# An antibody Fv against an InsJ-like helix-turn-helix domain

The target is an insertion element IS150 protein InsJ-like helix-turn-helix domain-containing protein, possibly just one domain of it. The site spans several strands, their connecting loops and a neighbouring helix.

Target sequence: MPQARLPFFPEEIELINTYIGVQKKNGIIYYFNGMMPVFQHPEEDFSSFRLFTSQLVVNGNVKQVDIVRAFDVSPVSVKRWVKKYREKGAWAFFY

Starting Fv: VH: QVQLVQSGAEVKKPGSSVKVSCKASGYDFAYYFLNWVRQAPGQGLEWIGQIAPLFGATNYNAKFQGRVTITVDKSTTTAYMELSSLRSEDTAVYFCAGLAFNASAFALAYWGQGTTVTVSS VL: DIQMTQSPSSLSASVGDRVTITCKASQDIYKNLAWYQQKPGKAPKFLIYYAKYLAWGVPDRFSGSGSGTDFTLTISSLQPEDFATYFCQQNRNPPSTFGQGTKLEIK

Folding the sequences together gives this model.
Amino acid sequence: MPQARLPFFPEEIELINTYIGVQKKNGIIYYFNGMMPVFQHPEEDFSSFRLFTSQLVVNGNVKQVDIVRAFDVSPVSVKRWVKKYREKGAWAFFY
Amino acid sequence: QVQLVQSGAEVKKPGSSVKVSCKASGYDFAYYFLNWVRQAPGQGLEWIGQIAPLFGATNYNAKFQGRVTITVDKSTTTAYMELSSLRSEDTAVYFCAGLAFNASAFALAYWGQGTTVTVSS
Amino acid sequence: DIQMTQSPSSLSASVGDRVTITCKASQDIYKNLAWYQQKPGKAPKFLIYYAKYLAWGVPDRFSGSGSGTDFTLTISSLQPEDFATYFCQQNRNPPSTFGQGTKLEIK
């Protein structure tokens, strides 16, 4: 079965939108609200990636298209993750 | 159920240090930054710093830089805040506080009960 | 540092009143503004995040609004349990900073 395209994580800080940033540093992905780091996960922890980016969308911090553009992931995948989060909550990403 | 349970009250002399603990449960401790905030008697809230528990990365308020050390023990899901060279103006209630697991990415949704630290001669 | 200035510093009101508290940031914080309620001897209680969203279990008589630098917390019909001190907080730029507080007292 083909896997969903793996996310791209920038080595230099990049803005997902005007106010939300992301950076990979030493194998760890850091997420920023402005200049305040708020969340982190290991770069290979795709469950945490999908959980947190879904939270960003549902909480109104970013749009789905911002996730698609910033991480080079498919729109269908993002829509699916966001729907999963809305319907089943956070733990659904870890089973 | 998210819980943050802190160590008990401390009375300290000027020039000494205090180490406050914060035991966390009910969420993925390693992934969310944990924050420390204090409140002097009759005063507002003051942010001290935060820690990323996964590898212990910290950010400190410059006011406390050089006097504060925030650490974690991931095996016990416990955070620690140590404040050195204590002064009478460090008398305050010290809180640990965490971000919401699934709703409030940018607010301190969960608070410990507070630890009163009194610095007196 | 981003300064958060609340108005008024204190306020007397009666049960049933509509109460408005304002918070002004010294710099643009977009919507990264939270509101907290604190009663004496207790930890702050989280009320509102992202300027307008109610935390779980917060009554809908509480509402928040604003973006940029100017924010408002409104209690539409004051209840006895609402007499407390209210704080705003920006969590956009380190150091995170709080307003000085607004003490809401029974008239």

Numbering is sequential along each chain, with binder residues marked VH or VL. Every structure and effect on binding described here comes from computation rather than experiment. Each round makes replacements in the baseline, the best design so far, and is compared with it.

## Aromatic side chains across the site

Round 1. What happens with glycine in place of VH Phe33, methionine in place of VH Phe55, leucine in place of VH Phe101 and phenylalanine in place of VL Tyr49?

Result: Predicted affinity falls. In the baseline, VH Phe33 lies against target Tyr30, Pro37, Val38 and Phe39, and VH Phe55 against target Ile28. Glycine cannot cover that largely nonpolar patch, a plausible cost, but the variant has no reliable pose and no replacement is isolated.

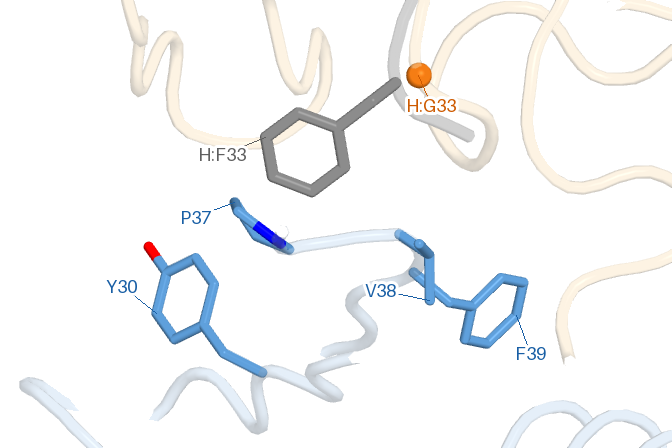
Glycine in place of VH Phe33, overlaid on the earlier pose near target Tyr30, Pro37, Val38 and Phe39, with the old side chain gray, the new orange and the target blue. Throughout, dashed lines are the polar contacts of just the one model drawn; a bond that most other predictions lack is treated as absent in the text.

Round 2. What about aspartate in place of VH Asn102, histidine in place of VH Phe106 and phenylalanine in place of VL Asn93?

Result: The modelled interaction gets weaker. Both asparagines only graze the target, whereas VH Phe106 nestles among target Ile20, Asn33, Val38, Leu56 and Asn61. Polar histidine may suit this partly greasy hollow poorly, though the pose is uncertain and the cause could lie elsewhere.

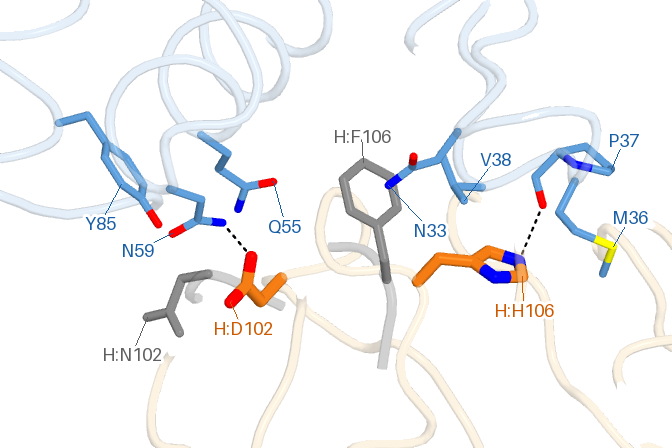
Histidine in place of VH Phe106 and aspartate in place of VH Asn102, with target Asn33, Val38, Gln55 and Asn59.

Round 3. How does leucine in place of VH Phe106 fare alone?

Result: Predicted affinity drops. The variant cannot be placed with confidence. Since leucine is also hydrophobic, the hollow probably rewards the ring's size or flat shape too.

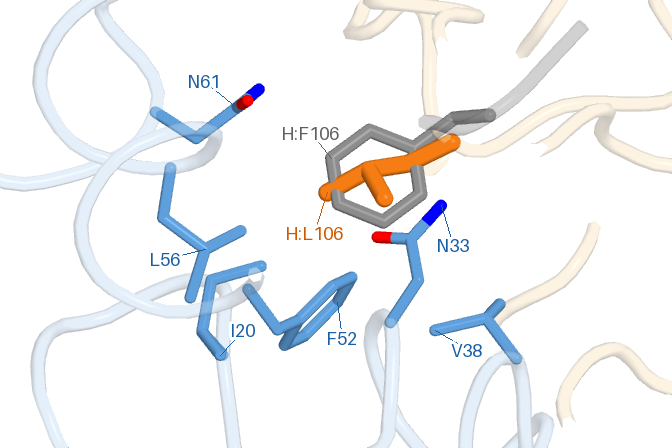
Leucine in place of VH Phe106, with target Ile20, Val38 and Leu56.

## CDR-H3 and the surrounding loops

Round 4. What does isoleucine in place of VH Leu99 do?

Result: Predicted affinity holds about steady, so the baseline stays. Either isomer rests on target Val38, suggesting tolerance for a different nonpolar shape. The VH Asn102 backbone gains a hydrogen bond to target Asn59, while VL Tyr50 loses its packing on target Asn61.

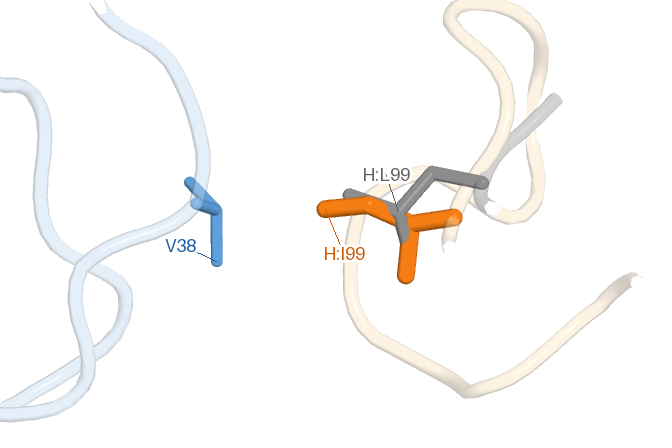
Isoleucine in place of VH Leu99, beside target Val38.

Round 5. What follows from leucine in place of VH Tyr32, proline in place of VH Leu54 and isoleucine in place of VH Phe106?

Result: The modelled interaction weakens. Besides the ring in the hollow, this removes VH Tyr32, which leans on target Phe39, and VH Leu54, which covers target Ile28, Gln40 and Pro42. Any of these losses could matter, and no dependable pose emerges.

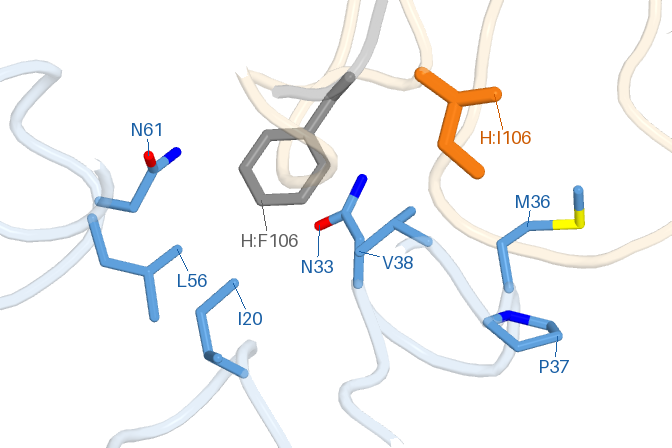
Isoleucine in place of VH Phe106, overlaid on the earlier pose near target Ile20, Val38 and Leu56.

Round 6. What about threonine in place of VH Asn102, serine in place of VL Asn93 and serine in place of VL Pro94?

Result: Predicted affinity falls. Of the original residues, only VL Pro94 packs appreciably, against target Met35 and Met36. Serine offers less nonpolar surface and may loosen the loop, but with several changes and an unresolved pose, that remains a guess.

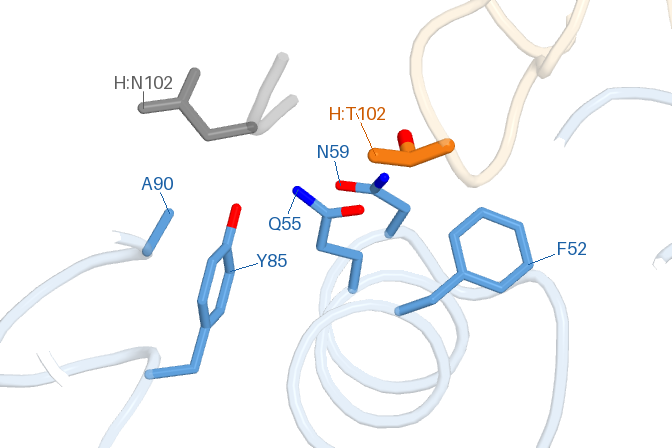
Threonine in place of VH Asn102, overlaid on the earlier pose near target Gln55, Asn59 and Ala90.

Round 7. What comes of isoleucine in place of VH Leu99, serine in place of VH Ala103, tyrosine in place of VL Asn91 and phenylalanine in place of VL Ser96?

Result: The modelled interaction gets weaker. The isoleucine is neutral alone, which points toward the others or the combination. In the baseline, the VL Asn91 backbone hydrogen-bonds to target Asn33 and VL Ser96 brushes target Met36. Rings might crowd this region, although no trustworthy pose confirms it.

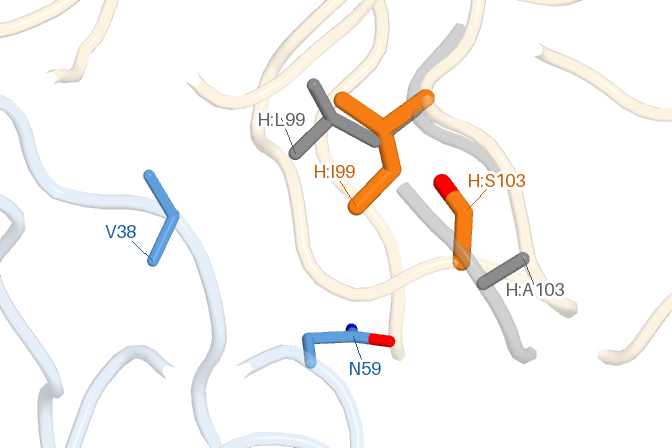
Serine in place of VH Ala103 and isoleucine in place of VH Leu99, overlaid on the earlier pose near target Val38 and Asn59.

Round 8. What happens with glutamate in place of VH Ala103, valine in place of VH Phe106 and glycine in place of VL Tyr30?

Result: Predicted affinity is essentially unchanged, and the baseline stays. Valine merely skims target Asn61, and neither glutamate nor glycine makes steady contact. VL Lys31 takes over packing on target Tyr19, but backbone hydrogen bonds to target Gln40 and Asn33 disappear. The contacts do not explain why these losses are tolerated.

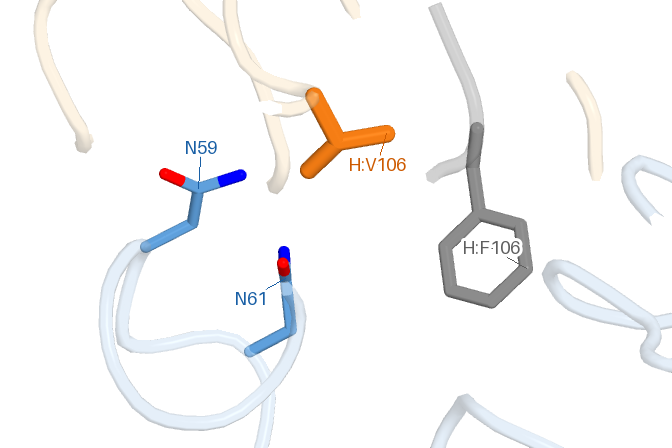
Valine in place of VH Phe106, with the old binder overlaid on the new pose near target Asn59 and Asn61.

Round 9. What is the effect of lysine in place of VH Leu99?

Result: The modelled interaction weakens. The pose is uncertain, but leucine and isoleucine both suit target Val38, so burying a charge beside that nonpolar residue is the likely problem.

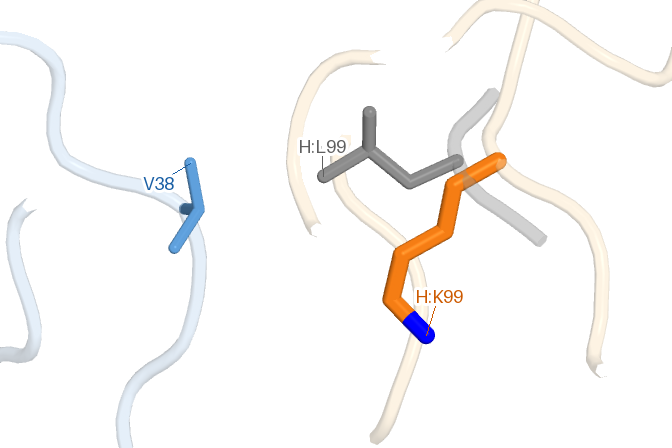
Lysine in place of VH Leu99, overlaid on the earlier pose near target Val38.

Round 10. What does alanine in place of VH Ser104 do?

Result: Predicted affinity rises, and this becomes the baseline. Serine hardly reaches target Asn59, whereas alanine packs against target Gln55 and Leu56 and bonds to Asn59 through its backbone. VH Ala103 now meets target Phe39 and makes a backbone hydrogen bond to Gln55, though VH Leu99 leaves target Val38. Shedding the hydroxyl apparently lets the loop settle against the helix.

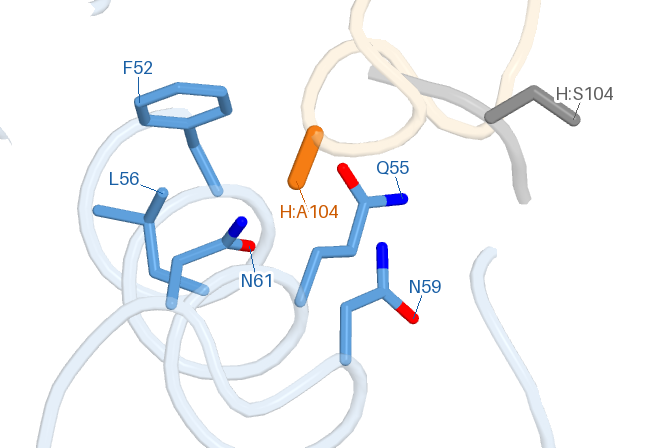
Alanine in place of VH Ser104, with the old binder overlaid on the new pose near target Gln55, Leu56 and Asn59.

## The VH loops along the strands

Round 11. How does proline in place of VH Tyr31 fare?

Result: Predicted affinity barely moves, and proline is not adopted here. Tyrosine packs against target Phe39 and Pro42 and hydrogen-bonds to Asp45. Proline keeps Phe39 and has a backbone hydrogen bond with target Gln40, while VH Leu54 picks up target His41. The tyrosine's longer reach seems dispensable.

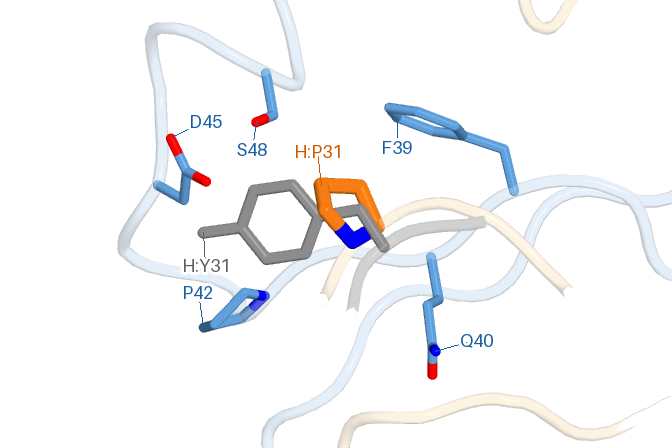
Proline in place of VH Tyr31, with target Phe39, Gln40, Pro42 and Asp45.

Round 12. What does leucine in place of VH Phe106 do now that VH Ala104 is present?

Result: Predicted affinity falls sharply. Again no reliable pose is found, so the added helix contacts apparently cannot make up for this swap in the hollow.

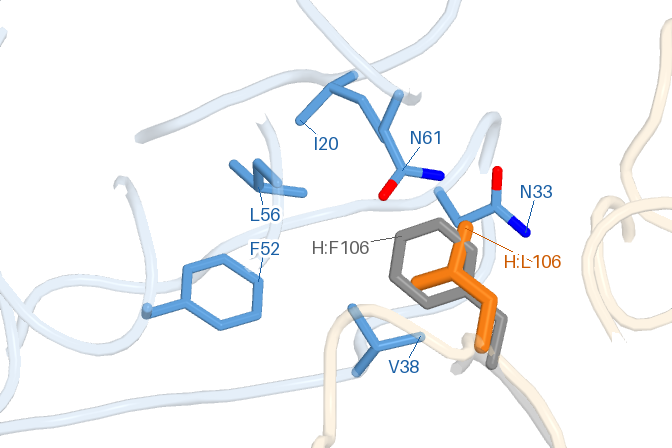
Leucine in place of VH Phe106, with target Ile20, Asn33, Val38 and Leu56.

Round 13. What about serine in place of VH Tyr32, tyrosine in place of VH Phe55, valine in place of VH Phe106 and glycine in place of VL Tyr30?

Result: The modelled interaction gets much weaker. Serine and glycine abandon target Phe39 and Tyr19, respectively, and valine retains only target Asn33 and Val38. The new tyrosine trades target Ile28 for Asn26 and Tyr30, and the bond from VH Ala104 to target Asn59 vanishes. The same valine and glycine are tolerated in round 8, so their cost may depend on context.

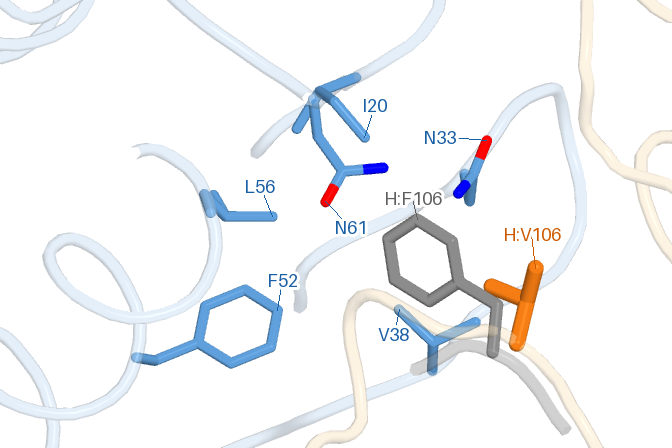
Valine in place of VH Phe106, with target Ile20, Asn33, Val38 and Leu56.

Round 14. What comes of leucine in place of VH Gln50?

Result: Predicted affinity declines. Glutamine only brushes target Met36 and Pro37 in this baseline, while leucine packs against Pro37, so the contacts do not explain the loss. Glutamine bonds to the Pro37 backbone in the starting design, hinting that polarity is useful here.

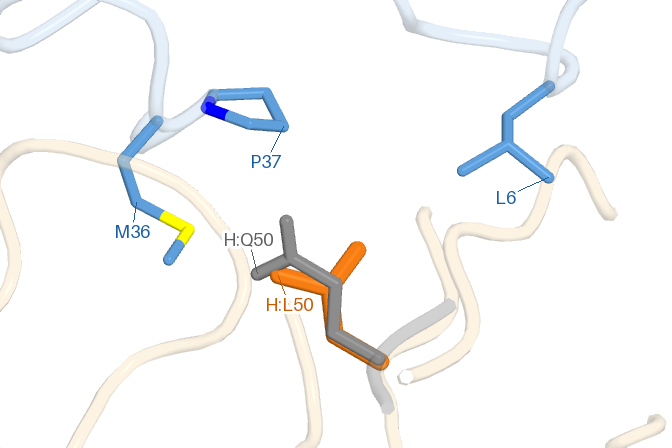
Leucine in place of VH Gln50, near target Met36 and Pro37.

## The rim of the interface

Round 15. What happens with proline in place of VH Tyr31, asparagine in place of VH Phe55, isoleucine in place of VL Arg92 and phenylalanine in place of VL Asn93?

Result: The modelled interaction gets much stronger, and all four replacements enter the baseline. VH Asn55 keeps target Ile28 and adds a hydrogen bond to target Tyr30. VL Ile92 gives up arginine's bond to the target Tyr19 backbone but still packs there, adds target Asn33 and preserves backbone pairing with Met35 and Met36. VL Phe93 rests on target Met35, whose nonpolar side chain suits a ring. Credit cannot be assigned: the proline is neutral alone, and the phenylalanine also appears in the weaker round 2 variant.

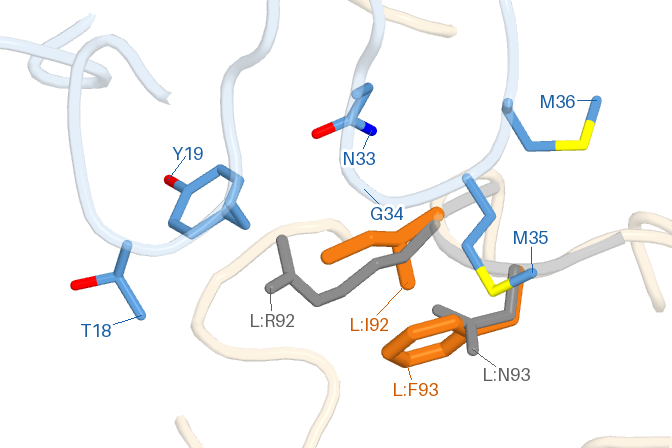
Isoleucine in place of VL Arg92 and phenylalanine in place of VL Asn93, with target Tyr19, Asn33, Met35 and Met36.

Round 16. What about glycine in place of VH Ala30, valine in place of VH Phe101 and arginine in place of VL Tyr53?

Result: Predicted affinity rises, and these replacements are kept. Glycine, like alanine, scarcely meets target Gln40, and valine preserves both the backbone bond to target Gln55 and the packing on Ala90. Arginine still lies against target Asn59 and adds a hydrogen bond to its backbone, and VL Tyr49 now packs there too. These additions may help, but no replacement is tested alone.

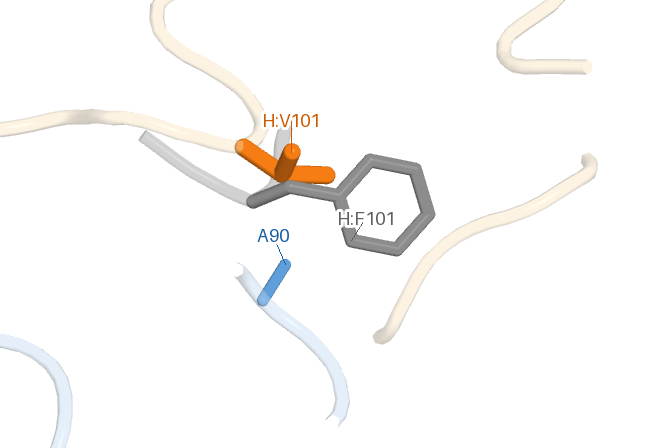
Valine in place of VH Phe101, beside target Ala90.

## What this target wants

The best design combines the replacements of rounds 10, 15 and 16. Its interface is confidently modelled, and its predicted affinity is far above the starting design's.

Final Fv: VH: QVQLVQSGAEVKKPGSSVKVSCKASGYDFGPYFLNWVRQAPGQGLEWIGQIAPLNGATNYNAKFQGRVTITVDKSTTTAYMELSSLRSEDTAVYFCAGLAVNAAAFALAYWGQGTTVTVSS VL: DIQMTQSPSSLSASVGDRVTITCKASQDIYKNLAWYQQKPGKAPKFLIYYAKRLAWGVPDRFSGSGSGTDFTLTISSLQPEDFATYFCQQNIFPPSTFGQGTKLEIK

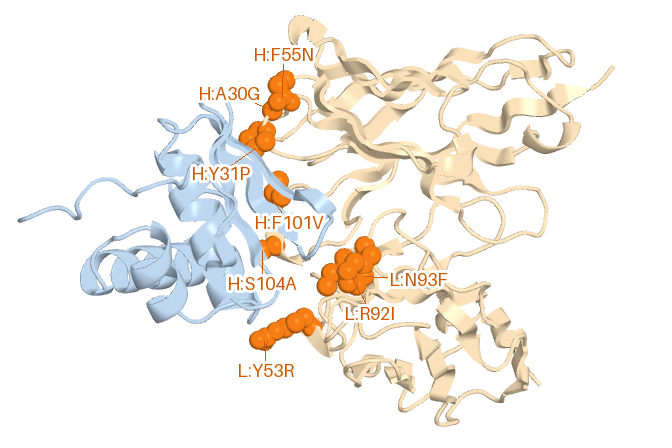
The final complex, with the target pale blue, the binder pale orange and side chains that differ from the start as orange spheres.

The predictions favor phenylalanine at VH 106, among target Ile20, Val38 and Leu56, and small, nonpolar alanine at VH 104, where CDR-H3 makes backbone bonds to target Gln55 and Asn59. Along the strands, the best model keeps rings at VH 32 and 33, leucine at VH 54 and an aliphatic side chain at VH 99.

On the evidence of combined replacements, the predictions also favor nonpolar residues at VL 92 to 94, over the target's Tyr19 and methionines, and hydrogen-bonding side chains at VH 55 and VL 53. They argue against lysine at VH 99, leucine at VH 50 or 106, and stripping several aromatic contacts at once.